# Refining a minibinder against Csx3

The target is the bacterial CRISPR-associated protein Csx3: MANTYKISAETVSENTVLLKLAFGEPAQNDEIVRDAVAALEDLNLQGGETVLLNGPASLPAACAIAHGVCHLYKEVAVFDPKMGAYVVAVSHGGREIGTLIKA

The starting design is a 65-residue minibinder: SDKEKVMAIMSEFAEKAAKDPEMSAEDAFEEFVSYIEKNGSPEMKEFVLKNRKKFGDMFEDMYFQ

A model of the two together, with the target as the first chain:
Amino acid sequence: MANTYKISAETVSENTVLLKLAFGEPAQNDEIVRDAVAALEDLNLQGGETVLLNGPASLPAACAIAHGVCHLYKEVAVFDPKMGAYVVAVSHGGREIGTLIKA
Amino acid sequence: SDKEKVMAIMSEFAEKAAKDPEMSAEDAFEEFVSYIEKNGSPEMKEFVLKNRKKFGDMFEDMYFQ
């Protein structure tokens, strides 16, 4: 059971899934990363064109999540609160890395 | 619950800090702690105190996103 990190999935459009990221119980990154991977696996994501990541995450957690989905989606984009947009961080035939996707 | 309220408040301060390039992780953490100390229930205050290092580390780590 993922006690220190929560991930939920929302279908935004036919080709796009949003992963909503949130902290659970307070913890350090070793537990948080393990729980993030477990939470991601429990979603049983089917793959597609675009996965969007939005929510608080440390660099270790963000890396683990991106790695866990990069084989399933043509592009992975991460929300930047300062820009108010998703930034494409991984692309396998999707948009150019660094492209902004409007929130 | 009081724990859920604290985590929601933490998320609000983290988001505020993520939007403001002039606010450090340390500033955001201290503002969070101060807010809880001023406005929180005794249980919320104890929860933050008991987990102070963990909360501080969580704030510091989020700033590299």
């Amino acid at each position: 059971m993922a006690n220190t990190y929560k991930i939920s999935a929302e279908t935004v459009s036919e080709n796009t899934v949003l992963l909503k990221l949130a902290f659970g119980e307070p913890a350090q990154n070793d537990e948080i990363v393990r729980d993030a991977v477990a939470a991601l696996e429990d979603l049983n994501l089917q793959g597609g064109e675009t996965v969007l990541l939005n929510g608080p995450a440390s660099l270790p957690a963000a890396c683990a999540i991106a790695h866990g989905v990069c084989h399933l989606y043509k592009e992975v984009a991460v929300f930047d609160p300062k820009m108010g947009a998703y930034v494409v961080a991984v692309s396998h035939g999707g948009r150019e890395i660094g492209t902004l996707i409007k929130a | 619950s009081d724990k859920e309220k604290v985590m929601a408040i933490m998320s609000e301060f983290a988001e505020k800090a993520a939007k403001d390039p002039e606010m450090s992780a340390e500033d955001a953490f201290e503002e969070f702690v101060s807010y809880i100390e001023k406005n929180g229930s005794p249980e919320m205050k104890e929860f933050v105190l008991k987990n102070r290092k963990k909360f501080g580390d969580m704030f510091e780590d989020m700033y590299f996103q």

The site includes the target's strand residue F23, the following loop from G24 to Q28, and nearby loop residues P56, A57, P81 and K82. The binder meets it mainly through helices 1 and 3. All structures and binding effects described here come from prediction, not laboratory tests.

Each trial mutates the parent, meaning the best design so far. Residues belong to the binder unless labelled as the target's.

## Trial 1: M7N/M62Y/Q65V

With M7N/M62Y/Q65V, predicted affinity falls below the parent's. In the parent, M7 on helix 1 lies against target G24 and P26, M62 on helix 3 meets target F23 and P56, and terminal Q65 hydrogen-bonds to the backbone of target A57. The variant has no reliable modelled placement, so the loss cannot be traced to one mutation.

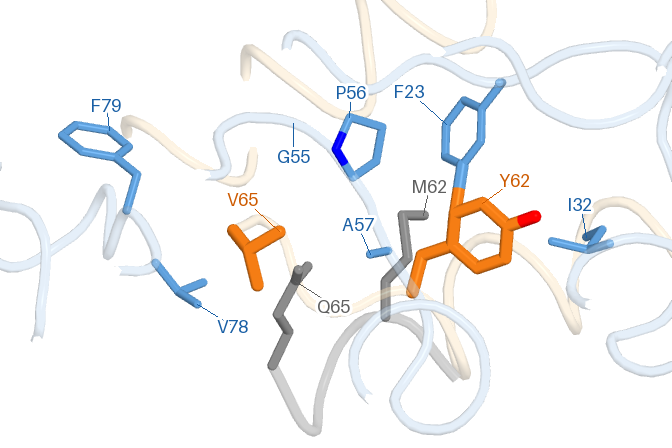
M62Y and Q65V near target F23, P56 and A57, with old side chains gray, new ones orange and target residues blue. These views use one predicted model apiece and draw its polar contacts as dashes; the text counts only contacts that most of the models share.

## Trial 2: M58S

The binder with M58S is predicted to underperform the parent. M58, on helix 3, reaches target F23, P26 and I32, whereas the serine variant finds no dependable pose. Serine is probably too short and polar to fill this hydrophobic space.

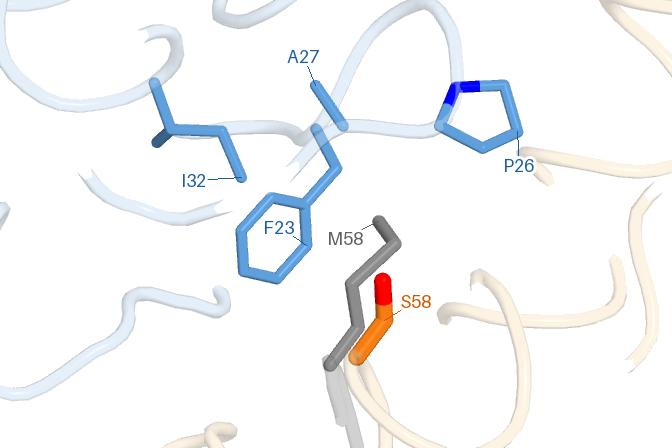
M58S near target F23, P26, A27 and I32.

## Trial 3: A18L

The computed outcome for A18L is a wash. On helix 1, alanine touches target P81, and the longer leucine also reaches target P56. The added contact brings no clear advantage, so the parent stays.

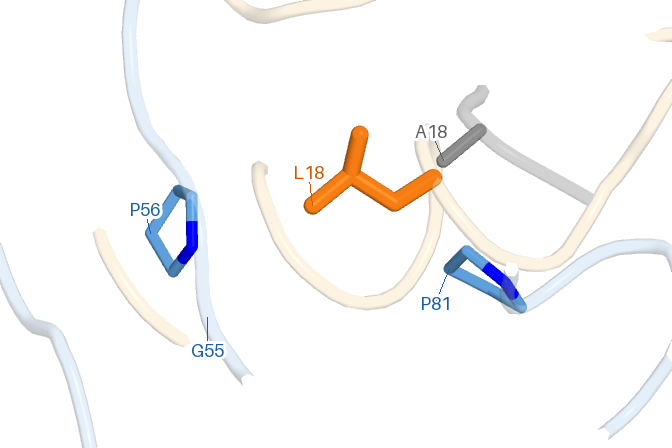
A18L near target G55, P56 and P81.

## Trial 4: S11N

Bearing S11N, the binder is predicted to bind more strongly. Serine, on helix 1, has no lasting contact with the target. Asparagine rests against target A22 and F23 and hydrogen-bonds to the F23 backbone, plausibly because its amide reaches farther than serine's hydroxyl. Elsewhere, A14 now meets target P56, and D57 packs against target Q28. S11N is carried forward.

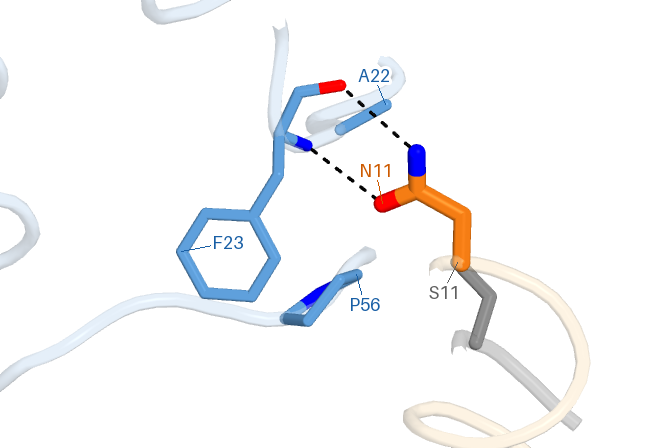
S11N near target A22, F23 and P56.

## Trial 5: K54T

K54T favors binding in the prediction. Both lysine and threonine at this helix 3 position touch target P26 and A27, so the contacts do not explain the gain. A compact, uncharged side chain may cover these nonpolar residues at less cost than a flexible lysine. K54T joins the parent.

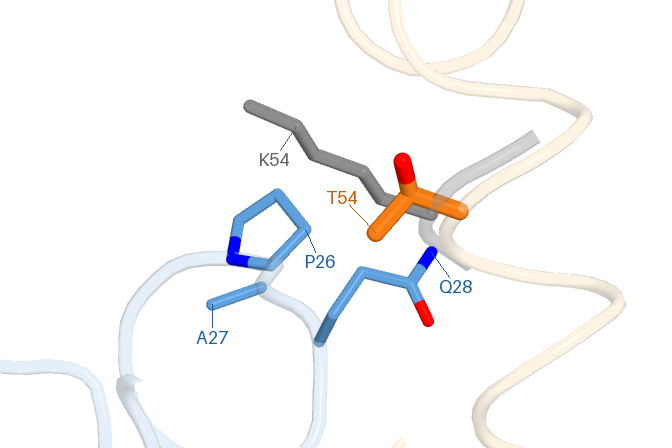
K54T near target P26, A27 and Q28.

## Trial 6: P21R/D57T/M58F/F64D

With P21R/D57T/M58F/F64D, predicted affinity drops sharply. All four original residues touch the target: loop residue P21 meets target K82, D57 hydrogen-bonds to target Q28, M58 covers target F23 and P26, and F64 in the tail meets target L59. The variant cannot be placed with confidence, leaving the individual effects unresolved.

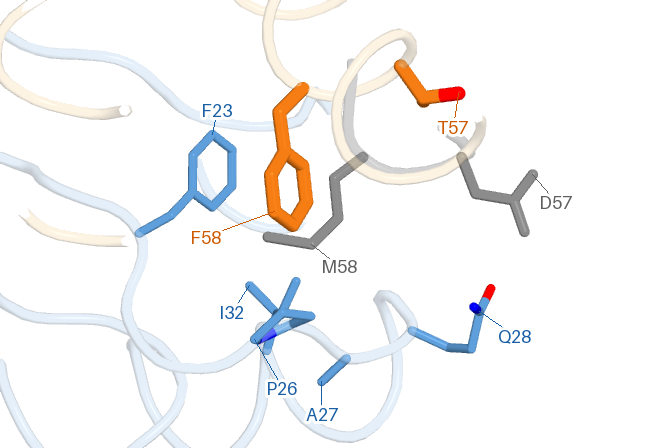
M58F and D57T near target F23, P26, Q28 and I32.

## Trial 7: A18L/K19A/N51H/M62V

The binder with A18L/K19A/N51H/M62V is expected to outbind the parent. Position 18 shifts from target P81 to P56, while position 19 still only grazes target P81 and K82. On helix 3, H51 keeps asparagine's contact with target P26, and V62 keeps target F23 but gives up P56. Elsewhere, M7 gains target F23 and D61 gains target S58.

Removing a lysine near target K82 might ease charge repulsion, but no mutation can be credited individually, and A18L alone was neutral earlier. All four are kept.

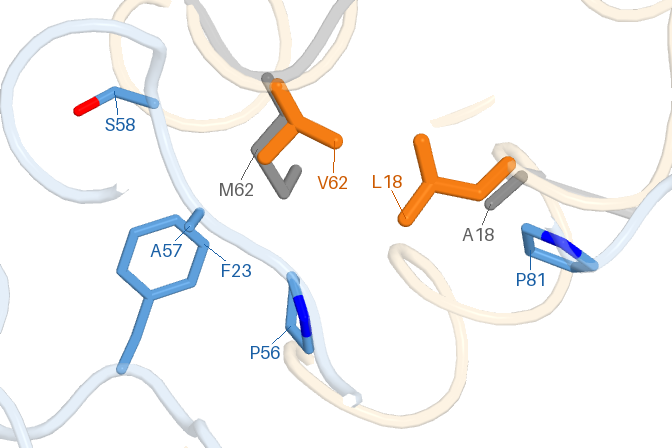
M62V and A18L near target F23, P56 and P81.

## Trial 8: M10F/E26K/Y63L

The predicted outcome for M10F/E26K/Y63L is a gain. F10, on helix 1, replaces methionine against target F23, and M7 now also reaches target E25. Positions 26, on helix 2, and 63, on helix 3, make no stable target contact before or after. Pairing two aromatic rings may help, though the other mutations could act through the binder's fold. All three pass into the parent.

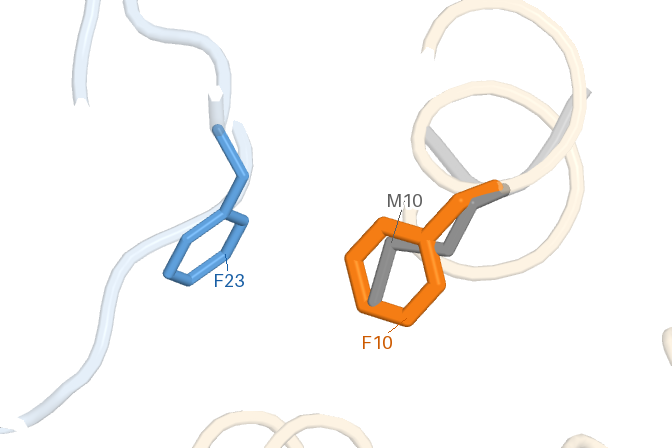
M10F beside target F23.

## Trial 9: N11F/A14P/P21K/D61L

Bearing N11F/A14P/P21K/D61L, the binder is predicted to bind far less strongly. No trustworthy pose emerges, and several causes are plausible. The new side chains cannot reproduce the hydrogen bonds from N11 to the target F23 backbone or from D61 to target N29. Proline may distort helix 1 where A14 meets target P56, and K21 puts a positive charge at a position facing target K82.

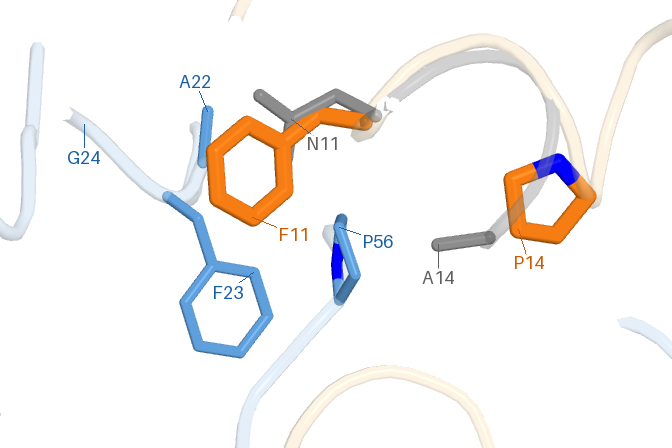
N11F and A14P, overlaid on the parent's pose, near target A22, F23, G24 and P56.

## Trial 10: F29L/D61N/F64G

F29L/D61N/F64G favors binding, according to the prediction. Position 29, on helix 2, makes no regular target contact in either form. N61, on helix 3, lies against target S58 without aspartate's hydrogen bond to target N29. G64 gives up phenylalanine's contact with target L59, while V62 picks up target P56. The contacts offer no clear explanation, although the end of helix 3 may settle differently. All three mutations are retained.

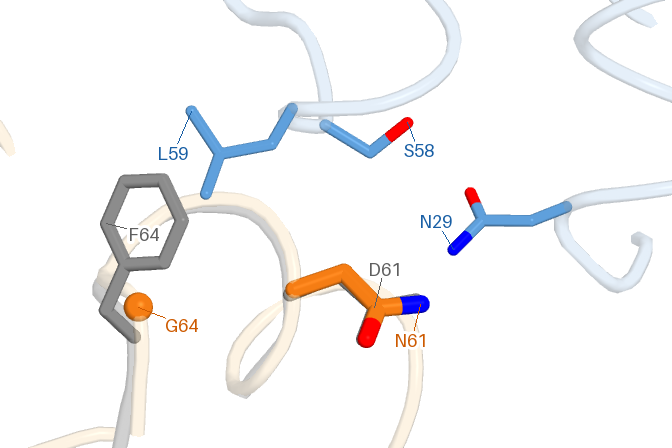
D61N and F64G near target N29, S58 and L59.

## Trial 11: N61D

With N61D, predicted affinity stays about level with the parent's. Aspartate restores the hydrogen bond to target N29 and keeps the contact with target S58. That bond apparently adds little, and the previous gain more likely came from F29L, F64G or both. The parent keeps N61.

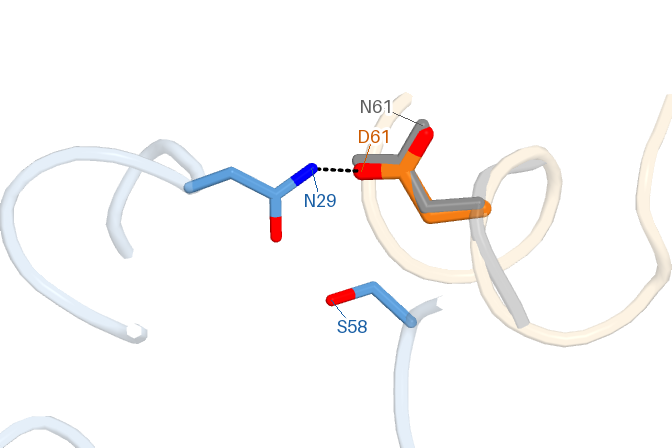
N61D near target N29 and S58.

## Trial 12: E15L/A19L/D57E

The binder with E15L/A19L/D57E is predicted to underperform the parent by a wide margin. Each position keeps its partner: 15 touches target P56, 19 touches target P81, and 57 hydrogen-bonds to target Q28. V62, however, loses target P56. Bulkier or longer side chains may shift the helices, but the contacts explain little of so large a loss.

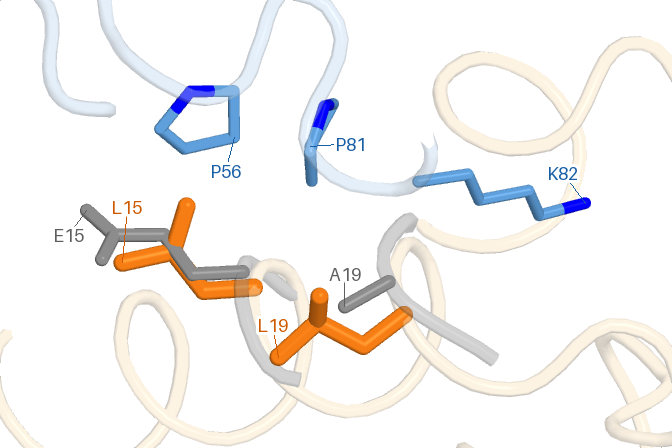
A19L and E15L near target P56, P81 and K82.

## Trial 13: M58F

The computed outcome for M58F is a large loss. Phenylalanine keeps methionine's contacts with target F23 and P26 and adds target A27 and I32. Yet M7 loses target E25, T54 loses target A27, and D57 loses its hydrogen bond to target Q28. The rigid ring seems to fit at its neighbors' expense. Together with M58S, this suggests the space needs a side chain that is long, nonpolar and flexible.

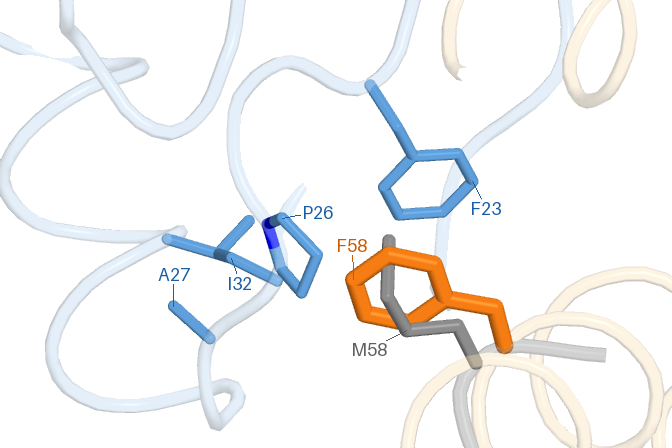
M58F near target F23, P26, A27 and I32.

## Trial 14: N11D/L18Q/F55Y/V62Y

Bearing N11D/L18Q/F55Y/V62Y, the binder is expected to bind much more weakly. D11 keeps asparagine's contacts, including a backbone hydrogen bond, and adds target P56. Position 55, on helix 3, stays on target P26. Q18 moves from target P56 to P81, Y62 trades target F23 for A57, and A14 loses target P56. Adding charge and polar groups against a mostly nonpolar surface may be costly, though no single mutation is isolated.

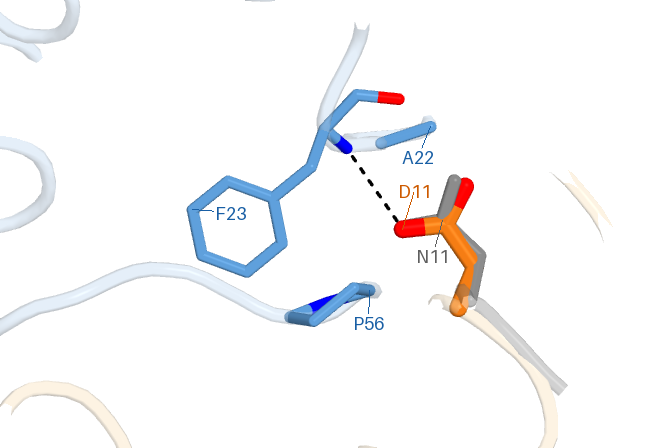
N11D near target A22, F23 and P56.

## Trial 15: L18A/A19K/M58Y/V62M

L18A/A19K/M58Y/V62M strongly disfavors predicted binding. Three of these restore starting residues: A18 meets target P81 instead of P56, K19 only brushes target P81, and M62 keeps valine's partners. Y58 leaves target P26, reaches target I32 and hydrogen-bonds to the target A27 backbone.

N61 also gains a bond to the target L59 backbone, but M7, N11 and T54 lose packing against target E25, F23 and A27, respectively. The resemblance to M58F casts suspicion on the ring, although the reversions may contribute.

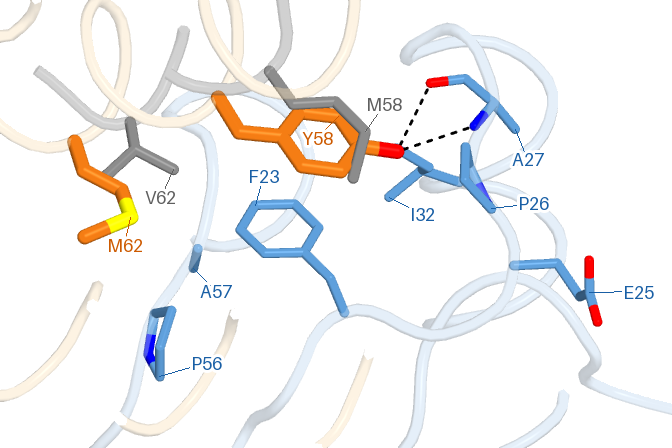
M58Y and V62M near target F23, P26, A27, I32 and P56.

## Trial 16: M7L/E15L/L18Y/H51Y

With M7L/E15L/L18Y/H51Y, predicted affinity falls far below the parent's. L7 keeps target G24 and E25 but no longer reaches F23. L15 adds target G55 to its P56 contact, Y18 moves from target P56 to P81, and Y51 stays on target P26. V62 loses target P56, as in the other variant containing E15L. That leucine may crowd the area, but it is never tested alone.

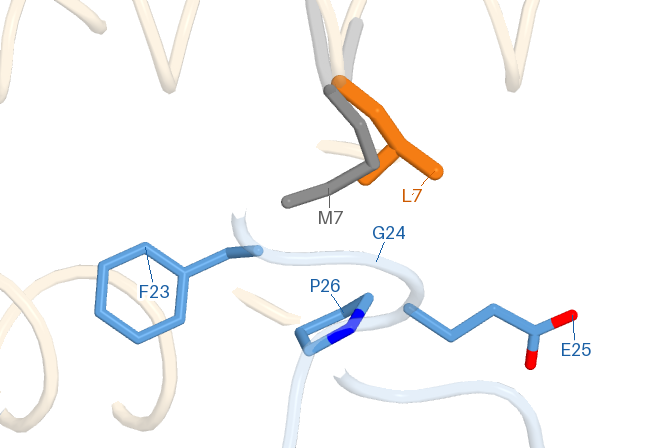
M7L near target F23, G24, E25 and P26.

## The final design

The best design overall comes from trial 10: SDKEKVMAIFNEFAEKALADPEMSAKDALEEFVSYIEKNGSPEMKEFVLKHRKTFGDMFENVLGQ

It carries M10F/S11N/A18L/K19A/E26K/F29L/N51H/K54T/D61N/M62V/Y63L/F64G. Its interface is modelled with confidence, and it is predicted to bind far better than the starting design.

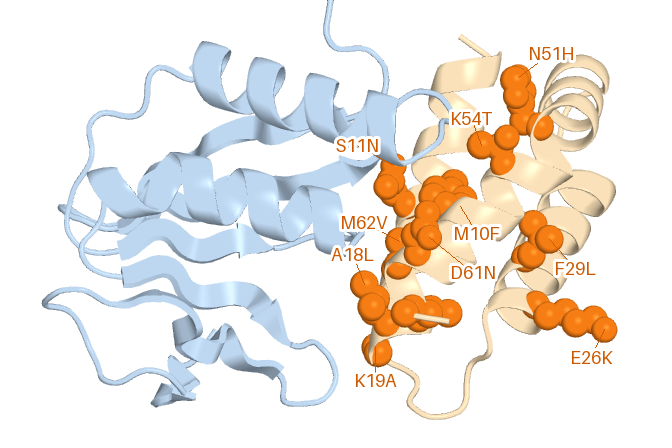
The final complex, with the target pale blue, the binder pale orange and side chains that differ from the start as orange spheres.

## What this target wants from a binder

The predictions favor hydrophobic cover around target F23, supplied by M7, F10, M58 and V62, with an asparagine at position 11 hydrogen-bonding to that residue's backbone. Target P26 is covered by F47, H51, T54, F55 and M58, and D57 bonds to target Q28. A14, E15, L18 and V62 surround target P56, while the small A19 and P21 meet target P81 and K82.

Single mutations give the firmest guidance: asparagine over serine at 11, threonine over lysine at 54, and flexible methionine at 58. Position 61 accepts asparagine or aspartate.

The predictions argue against serine or an aromatic ring at 58. Leucine at 15, tyrosine at 62 and proline within helix 1 also merit caution, though they appear only alongside other mutations. Throughout, they favor side chains that fit without displacing their neighbors, since an extra contact or hydrogen bond does not reliably help.